Tuning a nanobody against a Prevotellaceae DUF4376 protein

The binder covers a patch made of a helix, the strand leading into it, a nearby loop and the tail of the chain. This surface, which mixes hydrophobic and polar side chains, belongs to a DUF4376 domain-containing protein from Prevotellaceae. Nothing here is measured: the structures and every effect on binding come from a computer model's assessment of the interface.

Target sequence: MITQYRKGDNIYNGSYIITDTNTTILNPTHDILIKNGYKVEEIQEDTLEQAIAEKIATIKAYDNSDNVNSFLLNGVAVWIDREDRIGTRRAIELDIEAGNEVSEIWLQGMMLKVNSQLALKLLDMVEHYAFTAYNITQRHIHNIKQLTTIEEVNKYDYTQGYPKKLELNT

Starting nanobody: QVQLQESGGGLVQPGGSLRLSCIASGRTDSIFLMGWFRQVPGKERTFVSGIFVQNDDTYYVNSVKGRFTISRDRAKNTVYLQMNSLKPEDTAVYYCAAFEGITTPDYWGQGTQVTVSS

A model of the two together, with the target as the first chain:
């Protein structure tokens, strides 16, 4: 929160004013500003810590979105989150132990019959993508925390460095 | 259409080696994965090994891991299966397969017989 002085459309520059009689007053006091028609305003100003926190929240939202947490199946963005990947992997391993060459996998309401060994490999590819993306997000957060100006924080491009999307078709 | 042609099968003693080849021809630009399956009479085809076309990443069933090696020659559109330390249990018809998608193979070769016997 900072204080500023306004007269119509003019904001006091912090240094001097020019009066209605064309006199320059250097470093005017509060009282001088009020006498010359300035009004006090309270303006909320971002701090560096606030800018960093907001940027980190934005990056976390980006990481949780289809921009990062997705792969393309027939050109459509889909995802299977970590807990579901773990359970699905175990189920496929049990299919293999039972001698089943094909596993039934449900993905966002769609049933896929996939060769069981290929399904394990595909899960490994998704897991590696997810791990790589997570590490990129953590690097962005680390880098943002090292910035020393609000301008640097606002200019930081957190969309860079993410791994290429997996593109799969049925 | 993609055509797959296997070669390199034959009769070998236990502990021996064979190298299978699979030449892909036709419209191969949509192939995402190539691999090998094998079939014993009266049973369905089972996966042996696969290779991703884009990056040559490979995978194997546990029963052949360390003994079989899949590889590819991009210039010749040819996939190889080097089979070492062969066992009688490896006796089967070996099929080359090509996947355009992740579900099931879209194309099959005619098969090549591998027999491991004393």
């Amino acid at each position: 929160m900072i204080t500023q002085y306004r007269k119509g459309d003019n904001i006091y520059n912090g240094s001097y004013i020019i009066t209605d009689t064309n006199t320059t007053i250097l470093n005017p006091t509060h009282d001088i500003l009020i006498k010359n028609g300035y009004k006090v305003e309270e303006i909320q100003e971002d701090t560096l810590e606030q800018a960093i926190a907001e940027k980190i929240a934005t990056i976390k939202a980006y990481d949780n979105s289809d921009n990062v947490n997705s792969f393309l199946l027939n050109g459509v963005a889909v995802w299977i989150d970590r807990e579901d990947r773990i359970g699905t992997r175990r189920a496929i391993e049990l299919d293999i132990e039972a001698g089943n060459e094909v596993s039934e996998i449900w993905l966002q309401g769609m049933m896929l019959k996939v060769n069981s060994q290929l399904a394990l490999k595909l899960l490994d590819m998704v897991e590696h993508y997810a791990f790589t993306a997570y590490n990129i997000t953590q690097r962005h957060i680390h880098n943002i925390k090292q910035l020393t100006t609000i301008e640097e924080v606002n200019k930081y491009d957190y969309t860079q460095g993410y791994p290429k999307k997996l593109e799969l078709n049925t | 259409q993609v055509q797959l042609q296997e070669s390199g099968g034959g009769l070998v003693q236990p502990g021996g080696s064979l190298r299978l080849s699979c030449i892909a021809s036709g419209r191969t630009d949509s192939i995402f994965l190539m691999g090998w399956f094998r079939q014993v009479p009266g049973k369905e085809r089972t996966f042996v090994s696969g290779i991703f076309v884009q990056n040559d990443d490979t995978y194997y069933v546990n029963s052949v891991k360390g003994r079989f090696t899949i590889s590819r020659d991009r210039a010749k559109n040819t996939v190889y299966l080097q089979m070492n330390s062969l066992k009688p249990e490896d006796t089967a018809v070996y099929y080359c397969a090509a996947f355009e998608g992740i579900t099931t193979p879209d194309y099959w070769g005619q098969g090549t017989q591998v027999t491991v016997s004393s």

Residues are numbered sequentially along each chain, not by an antibody scheme. Each step changes the template, meaning the best nanobody so far, and is compared with it.

Does the variant with isoleucine 102 to tyrosine and threonine 103 to serine bind the target less or more avidly than the template?

Prediction: Far less avidly. In the template's CDR3, Ile102 rests against the target's Leu122 and Leu168, and Thr103 against its Thr170. Their backbones hydrogen-bond to the backbones of target Asn169 and Asn115, respectively. The variant has no reliable placement on the target, and this step cannot separate the two changes.

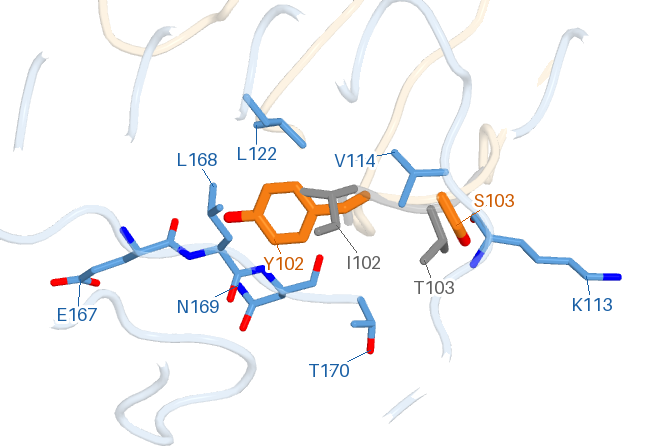
Isoleucine 102 to tyrosine and threonine 103 to serine, overlaid on the template's pose near Leu122, Leu168 and Thr170, with old side chains gray, new ones orange and target residues blue. These views use one predicted model apiece and draw its polar contacts as dashes; the discussion ignores those that don't recur across predictions.

Is binding preserved with isoleucine 102 to glutamate and threonine 103 to tyrosine?

Prediction: No, it is greatly reduced. Again the model cannot settle on a complex. Glutamate would bring a charge to the target leucines that Ile102 covers, and tyrosine is much bulkier than Thr103. Either could be responsible.

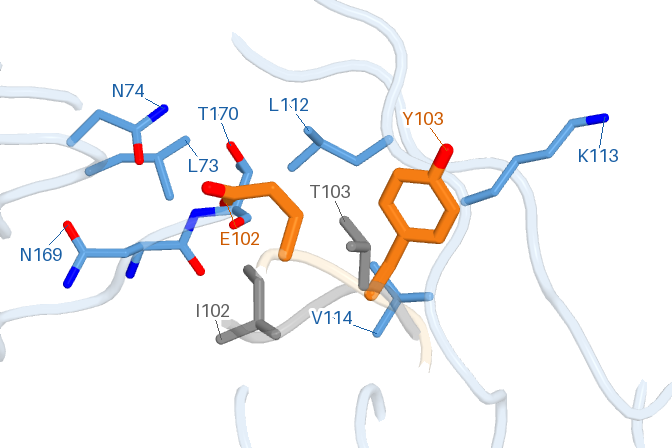
Isoleucine 102 to glutamate and threonine 103 to tyrosine, overlaid on the template's pose near target Leu112, Val114 and Thr170.

With phenylalanine 32 to tyrosine and threonine 58 to alanine, does the nanobody bind more tightly than the template?

Prediction: No; binding is much weaker. Phe32 in CDR1 lies against target Leu168, while Thr58 in CDR2 only grazes target Lys121. No dependable pose remains. A hydroxyl may be unwelcome beside the leucine, or Thr58 may support its own loop, but neither change is tested alone.

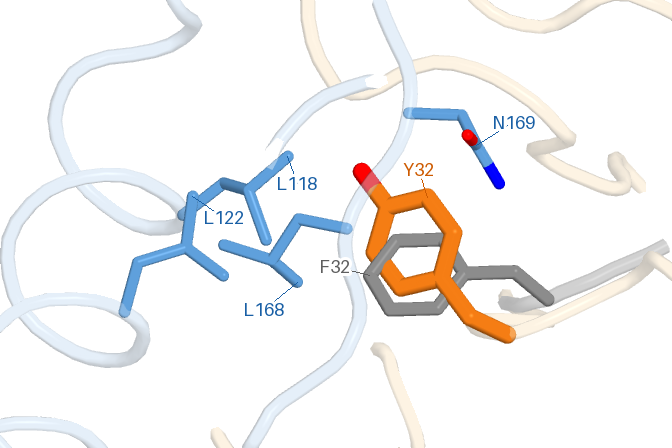
Phenylalanine 32 to tyrosine, with target Leu118, Leu122 and Leu168.

Do phenylalanine 52 to tryptophan and tyrosine 59 to valine strengthen binding?

Prediction: No, binding stays about the same. Both positions are in CDR2, facing the target's helix. Trp52 keeps the phenylalanine's contacts with target Lys121 and Met125 and adds Leu118 and Leu122. Val59 keeps target Gln117 but no longer reaches Leu118 or Lys121. With contacts also coming and going elsewhere, the gains and losses may cancel. The template stays.

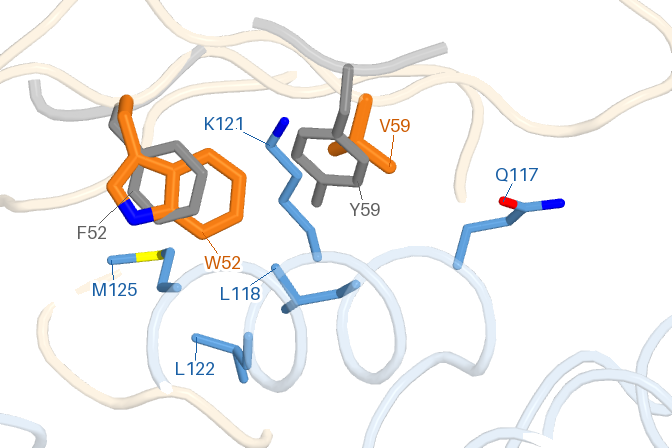
Phenylalanine 52 to tryptophan and tyrosine 59 to valine, with target Gln117, Leu118, Lys121, Leu122 and Met125.

Does threonine 103 to tyrosine alone give better affinity than the template has?

Prediction: No, far poorer affinity. Thr103's contact with target Thr170 and its backbone bond to Asn115 give way to an uncertain pose. This change suffices to upset the complex, perhaps because a rigid ring cannot fit between the target's strand and tail.

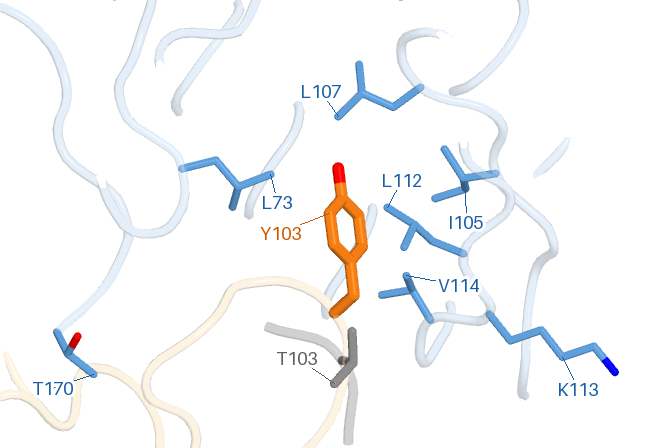
Threonine 103 to tyrosine, with target Leu112, Lys113, Val114 and Thr170.

Does the glycine 101 to alanine variant bind less or more avidly than the template?

Prediction: Less avidly. Gly101 in CDR3 only brushes the target's Asn169 and Thr170. Ala101 makes firmer contact with Thr170, as does the neighboring Ile102, so lost contact does not explain the decline. A methyl group may offer too little to repay the loss of glycine's backbone freedom.

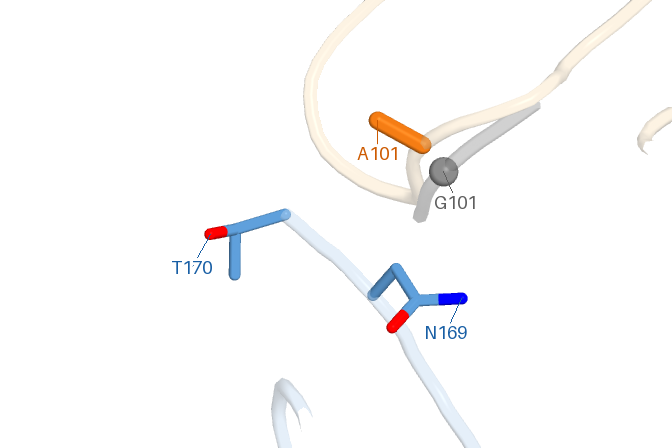
Glycine 101 to alanine, with target Asn169 and Thr170.

Is binding preserved with phenylalanine 52 to serine and aspartate 57 to tryptophan?

Prediction: No, it falls sharply. The pair removes both the ring lying on target Lys121 and Met125 and the salt bridge from CDR2's Asp57 to that lysine. No convincing complex forms. Losing hydrophobic cover and a charge partner together plausibly loosens the hold on the helix.

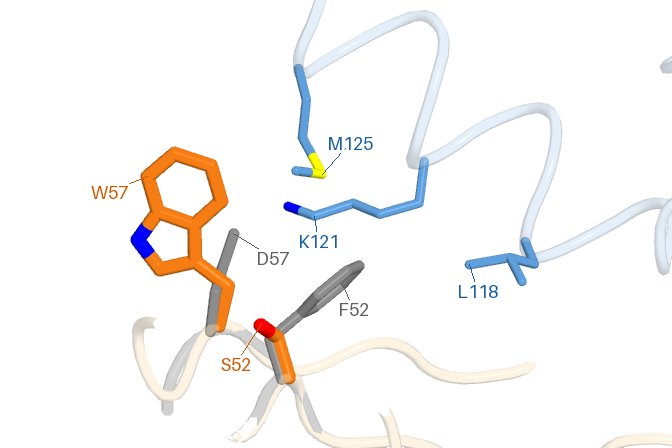
Phenylalanine 52 to serine and aspartate 57 to tryptophan, overlaid on the template's pose near target Leu118, Lys121 and Met125.

With glycine 101 to glutamate and isoleucine 102 to glutamate, does the nanobody bind more tightly?

Prediction: No; binding is far weaker. The model finds no trustworthy pose. Two adjacent negative charges replace a glycine that skims the target's tail and an isoleucine that covers its Leu122 and Leu168. Burying charge is costly, a likely reason, though the share of each change is unknown.

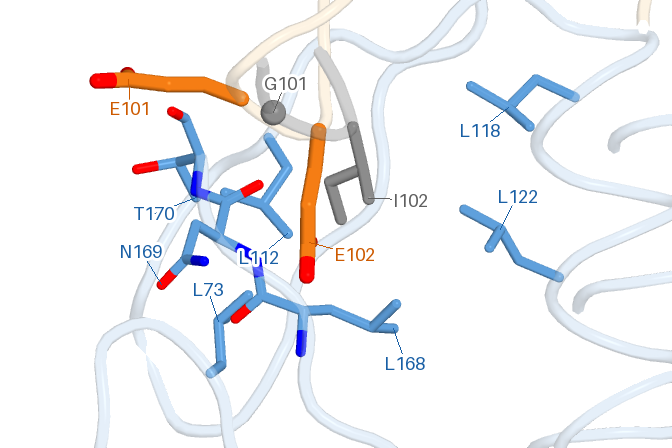
Glycine 101 to glutamate and isoleucine 102 to glutamate, overlaid on the template's pose near target Leu122, Leu168, Asn169 and Thr170.

Do aspartate 57 to tyrosine and threonine 104 to serine strengthen binding?

Prediction: No, binding gets weaker. Tyr57 makes only glancing contact with target Lys121, where aspartate forms a salt bridge. In CDR3, Ser104 gives up threonine's faint touch on target Lys113. The binder's Phe47 gains target Asn115, while its Phe99 loses its packing against Leu118. The missing charge pair is the likeliest cause, but it is not isolated.

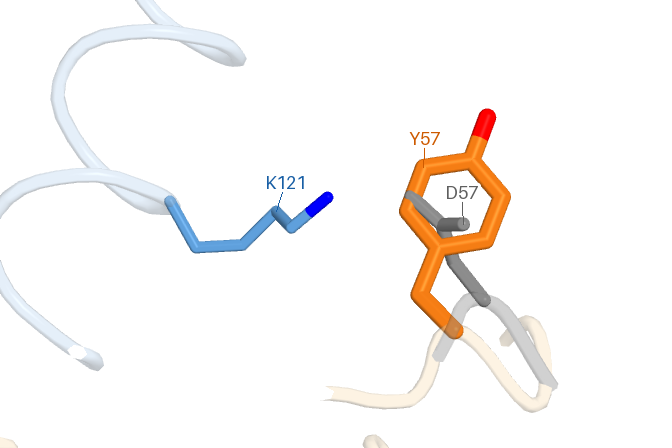
Aspartate 57 to tyrosine, with target Lys121.

Does threonine 58 to isoleucine give better affinity than the template has?

Prediction: No, about equal affinity. Both side chains hardly meet target Lys121, so the extra hydrophobic surface probably has nothing to cover. The binder's Leu33 slips off target Leu118 at no evident cost. The change is not kept.

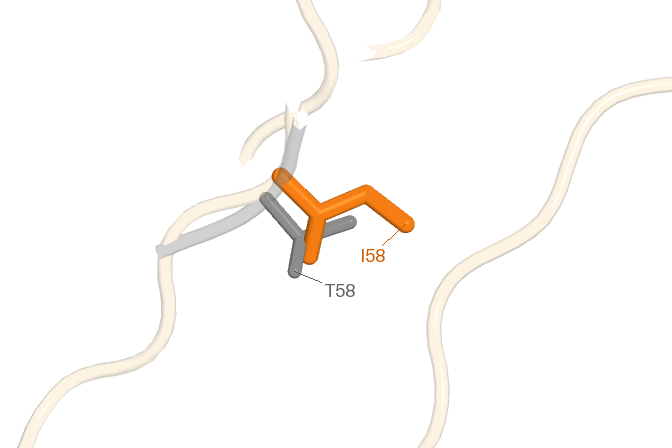
Threonine 58 to isoleucine, with no target residue near enough to be drawn.

Does the variant with only isoleucine 102 to tyrosine bind less or more avidly than the template?

Prediction: Far less avidly. With Ile102 gone from target Leu122, Leu168 and Asn169, the model cannot place the nanobody with confidence. The serine in the first step is therefore not needed for the collapse. The site seems to suit a compact aliphatic group better than a long ring with a polar tip.

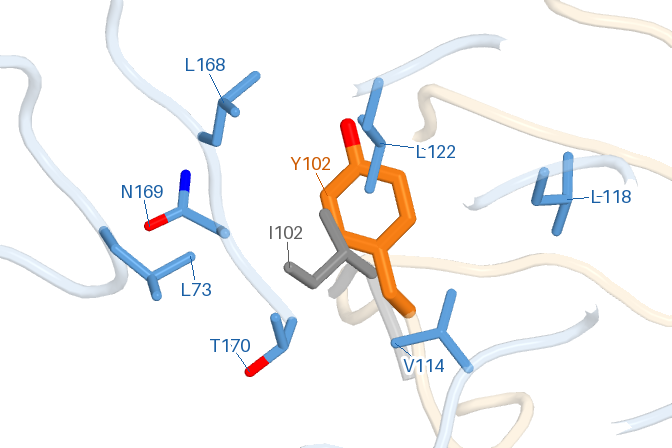
Isoleucine 102 to tyrosine, with target Val114, Leu122, Leu168 and Asn169.

Is binding preserved in the phenylalanine 52 to tyrosine variant?

Prediction: No, it is reduced. Tyr52 still lies on target Lys121 and Met125, and the binder's Tyr60 even adds a backbone hydrogen bond to target Gln117. These contacts do not account for the drop. Since the larger tryptophan is tolerated alongside Val59, the hydroxyl is a likelier problem than size.

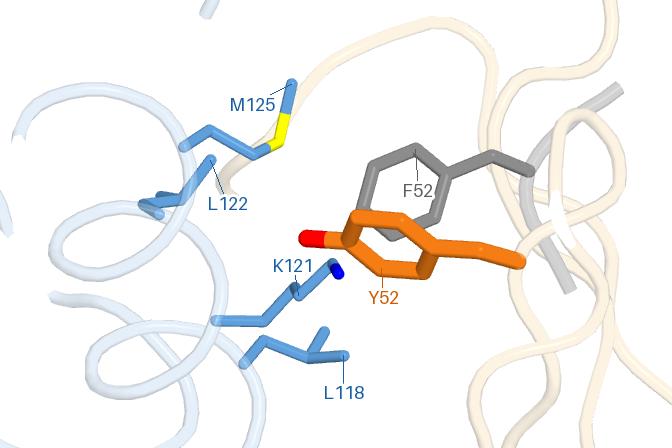
Phenylalanine 52 to tyrosine, with target Leu118, Lys121, Leu122 and Met125.

Does the tyrosine 59 to leucine variant bind more tightly than the template?

Prediction: Yes, it binds more tightly. Leu59 meets the same target residues as tyrosine: Gln117, Leu118 and Lys121. Elsewhere, the binder's Phe32 gains target Leu118 and Phe47 gains Asn115, while Phe52 loses Met125. Leucine may let the nanobody sit more snugly on the helix while keeping a reach that valine lacks. This variant becomes the template.

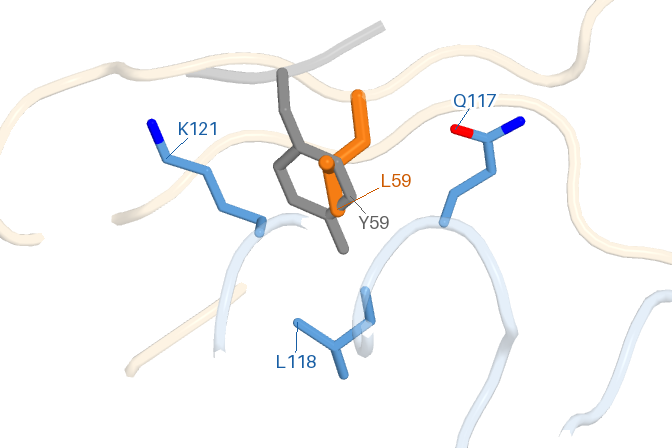
Tyrosine 59 to leucine, with target Gln117, Leu118 and Lys121.

Does phenylalanine 99 to tryptophan strengthen binding?

Prediction: No, binding stays about the same. In this template, CDR3's Phe99 only just reaches target Leu118, and the larger ring does likewise. The position appears too peripheral for added bulk to help, and phenylalanine stays.

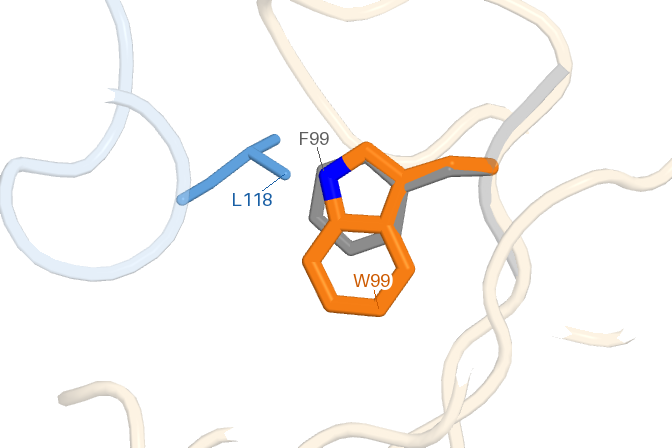
Phenylalanine 99 to tryptophan, with target Leu118.

Do leucine 59 to valine and isoleucine 102 to tyrosine give better affinity than the template has?

Prediction: No, much poorer affinity. Leu59's seat on the target helix and Ile102's on target Leu122 and Leu168 are exchanged for an unresolved pose. Tyr102 alone has this effect on the earlier template, so the step says little about valine.

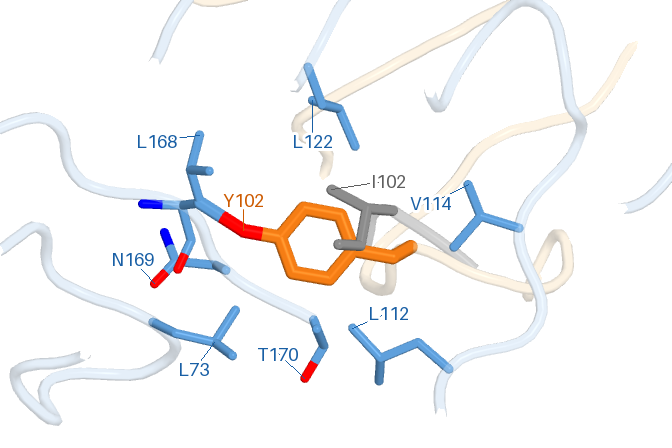
Isoleucine 102 to tyrosine, with target Val114, Leu122, Leu168 and Thr170.

Does the variant with glycine 101 to histidine and threonine 103 to glutamine bind less or more avidly than the template?

Prediction: More avidly. His101 lies against target Asn169 and Thr170, which glycine only skims. Where Thr103 simply rests on Thr170, Gln103 contacts target Leu112 and hydrogen-bonds to the backbones of Lys113 and Thr170. The binder's Ile102 adds target Val114 and Thr170, and Phe52 regains Met125. A slender, flexible amide may bridge strand and tail where tyrosine cannot. The credit belongs to the pair, and both changes enter the template.

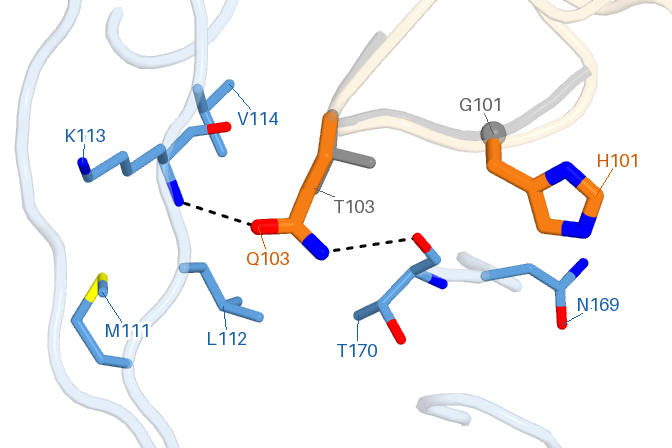
Glycine 101 to histidine and threonine 103 to glutamine, with target Leu112, Lys113, Asn169 and Thr170.

Is binding preserved in the histidine 101 to leucine variant?

Prediction: No, it is reduced. Leu101 also lies against target Asn169 and Thr170, and the binder's Asp57 picks up packing against target Lys121, but Gln103 loses its hydrogen bond to Thr170. Histidine may suit the polar tail better and help position the glutamine. It is retained.

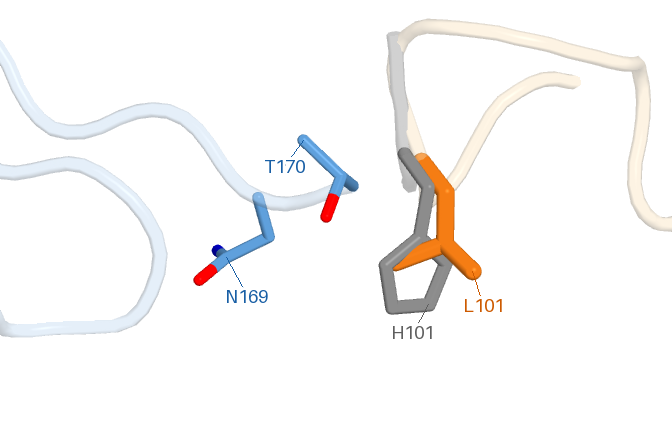
Histidine 101 to leucine, with target Asn169 and Thr170.

The best design overall carries tyrosine 59 to leucine, glycine 101 to histidine and threonine 103 to glutamine. It is predicted to bind far better than the starting nanobody, with moderate confidence in the modelled interface.

Final nanobody: QVQLQESGGGLVQPGGSLRLSCIASGRTDSIFLMGWFRQVPGKERTFVSGIFVQNDDTLYVNSVKGRFTISRDRAKNTVYLQMNSLKPEDTAVYYCAAFEHIQTPDYWGQGTQVTVSS

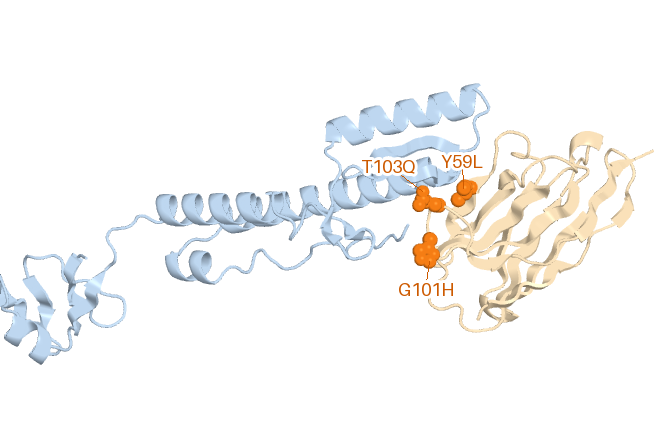
The whole final complex, with the target pale blue, the binder pale orange and the side chains that differ from the start as orange spheres.

What does this target want from a binder?

At the target's strand and tail, the predictions favor a compact hydrophobic residue flanked by polar ones. The binder's Ile102 covers target Val114, Leu122 and Leu168 and bonds backbone to backbone with Asn169. His101 lies along the tail, and Gln103 links tail to strand through hydrogen bonds.

On the helix, they favor nonpolar side chains: the binder's Phe52 over target Leu118, Lys121 and Met125, and Leu59 over Gln117 and Leu118. The binder's Leu33, Thr46 and Phe47 add contacts with target Leu118, Glu101 and Asn115, respectively, but are never varied. Keeping Phe32 and Asp57 is prudent, although each is changed only in pairs and neither is among the final design's main contacts.

The predictions argue against tyrosine at binder positions 52, 102 and 103, against alanine or leucine at 101 and, less certainly, against glutamate at 102. Extra hydrophobic bulk at 58 or 99 brings no computed gain.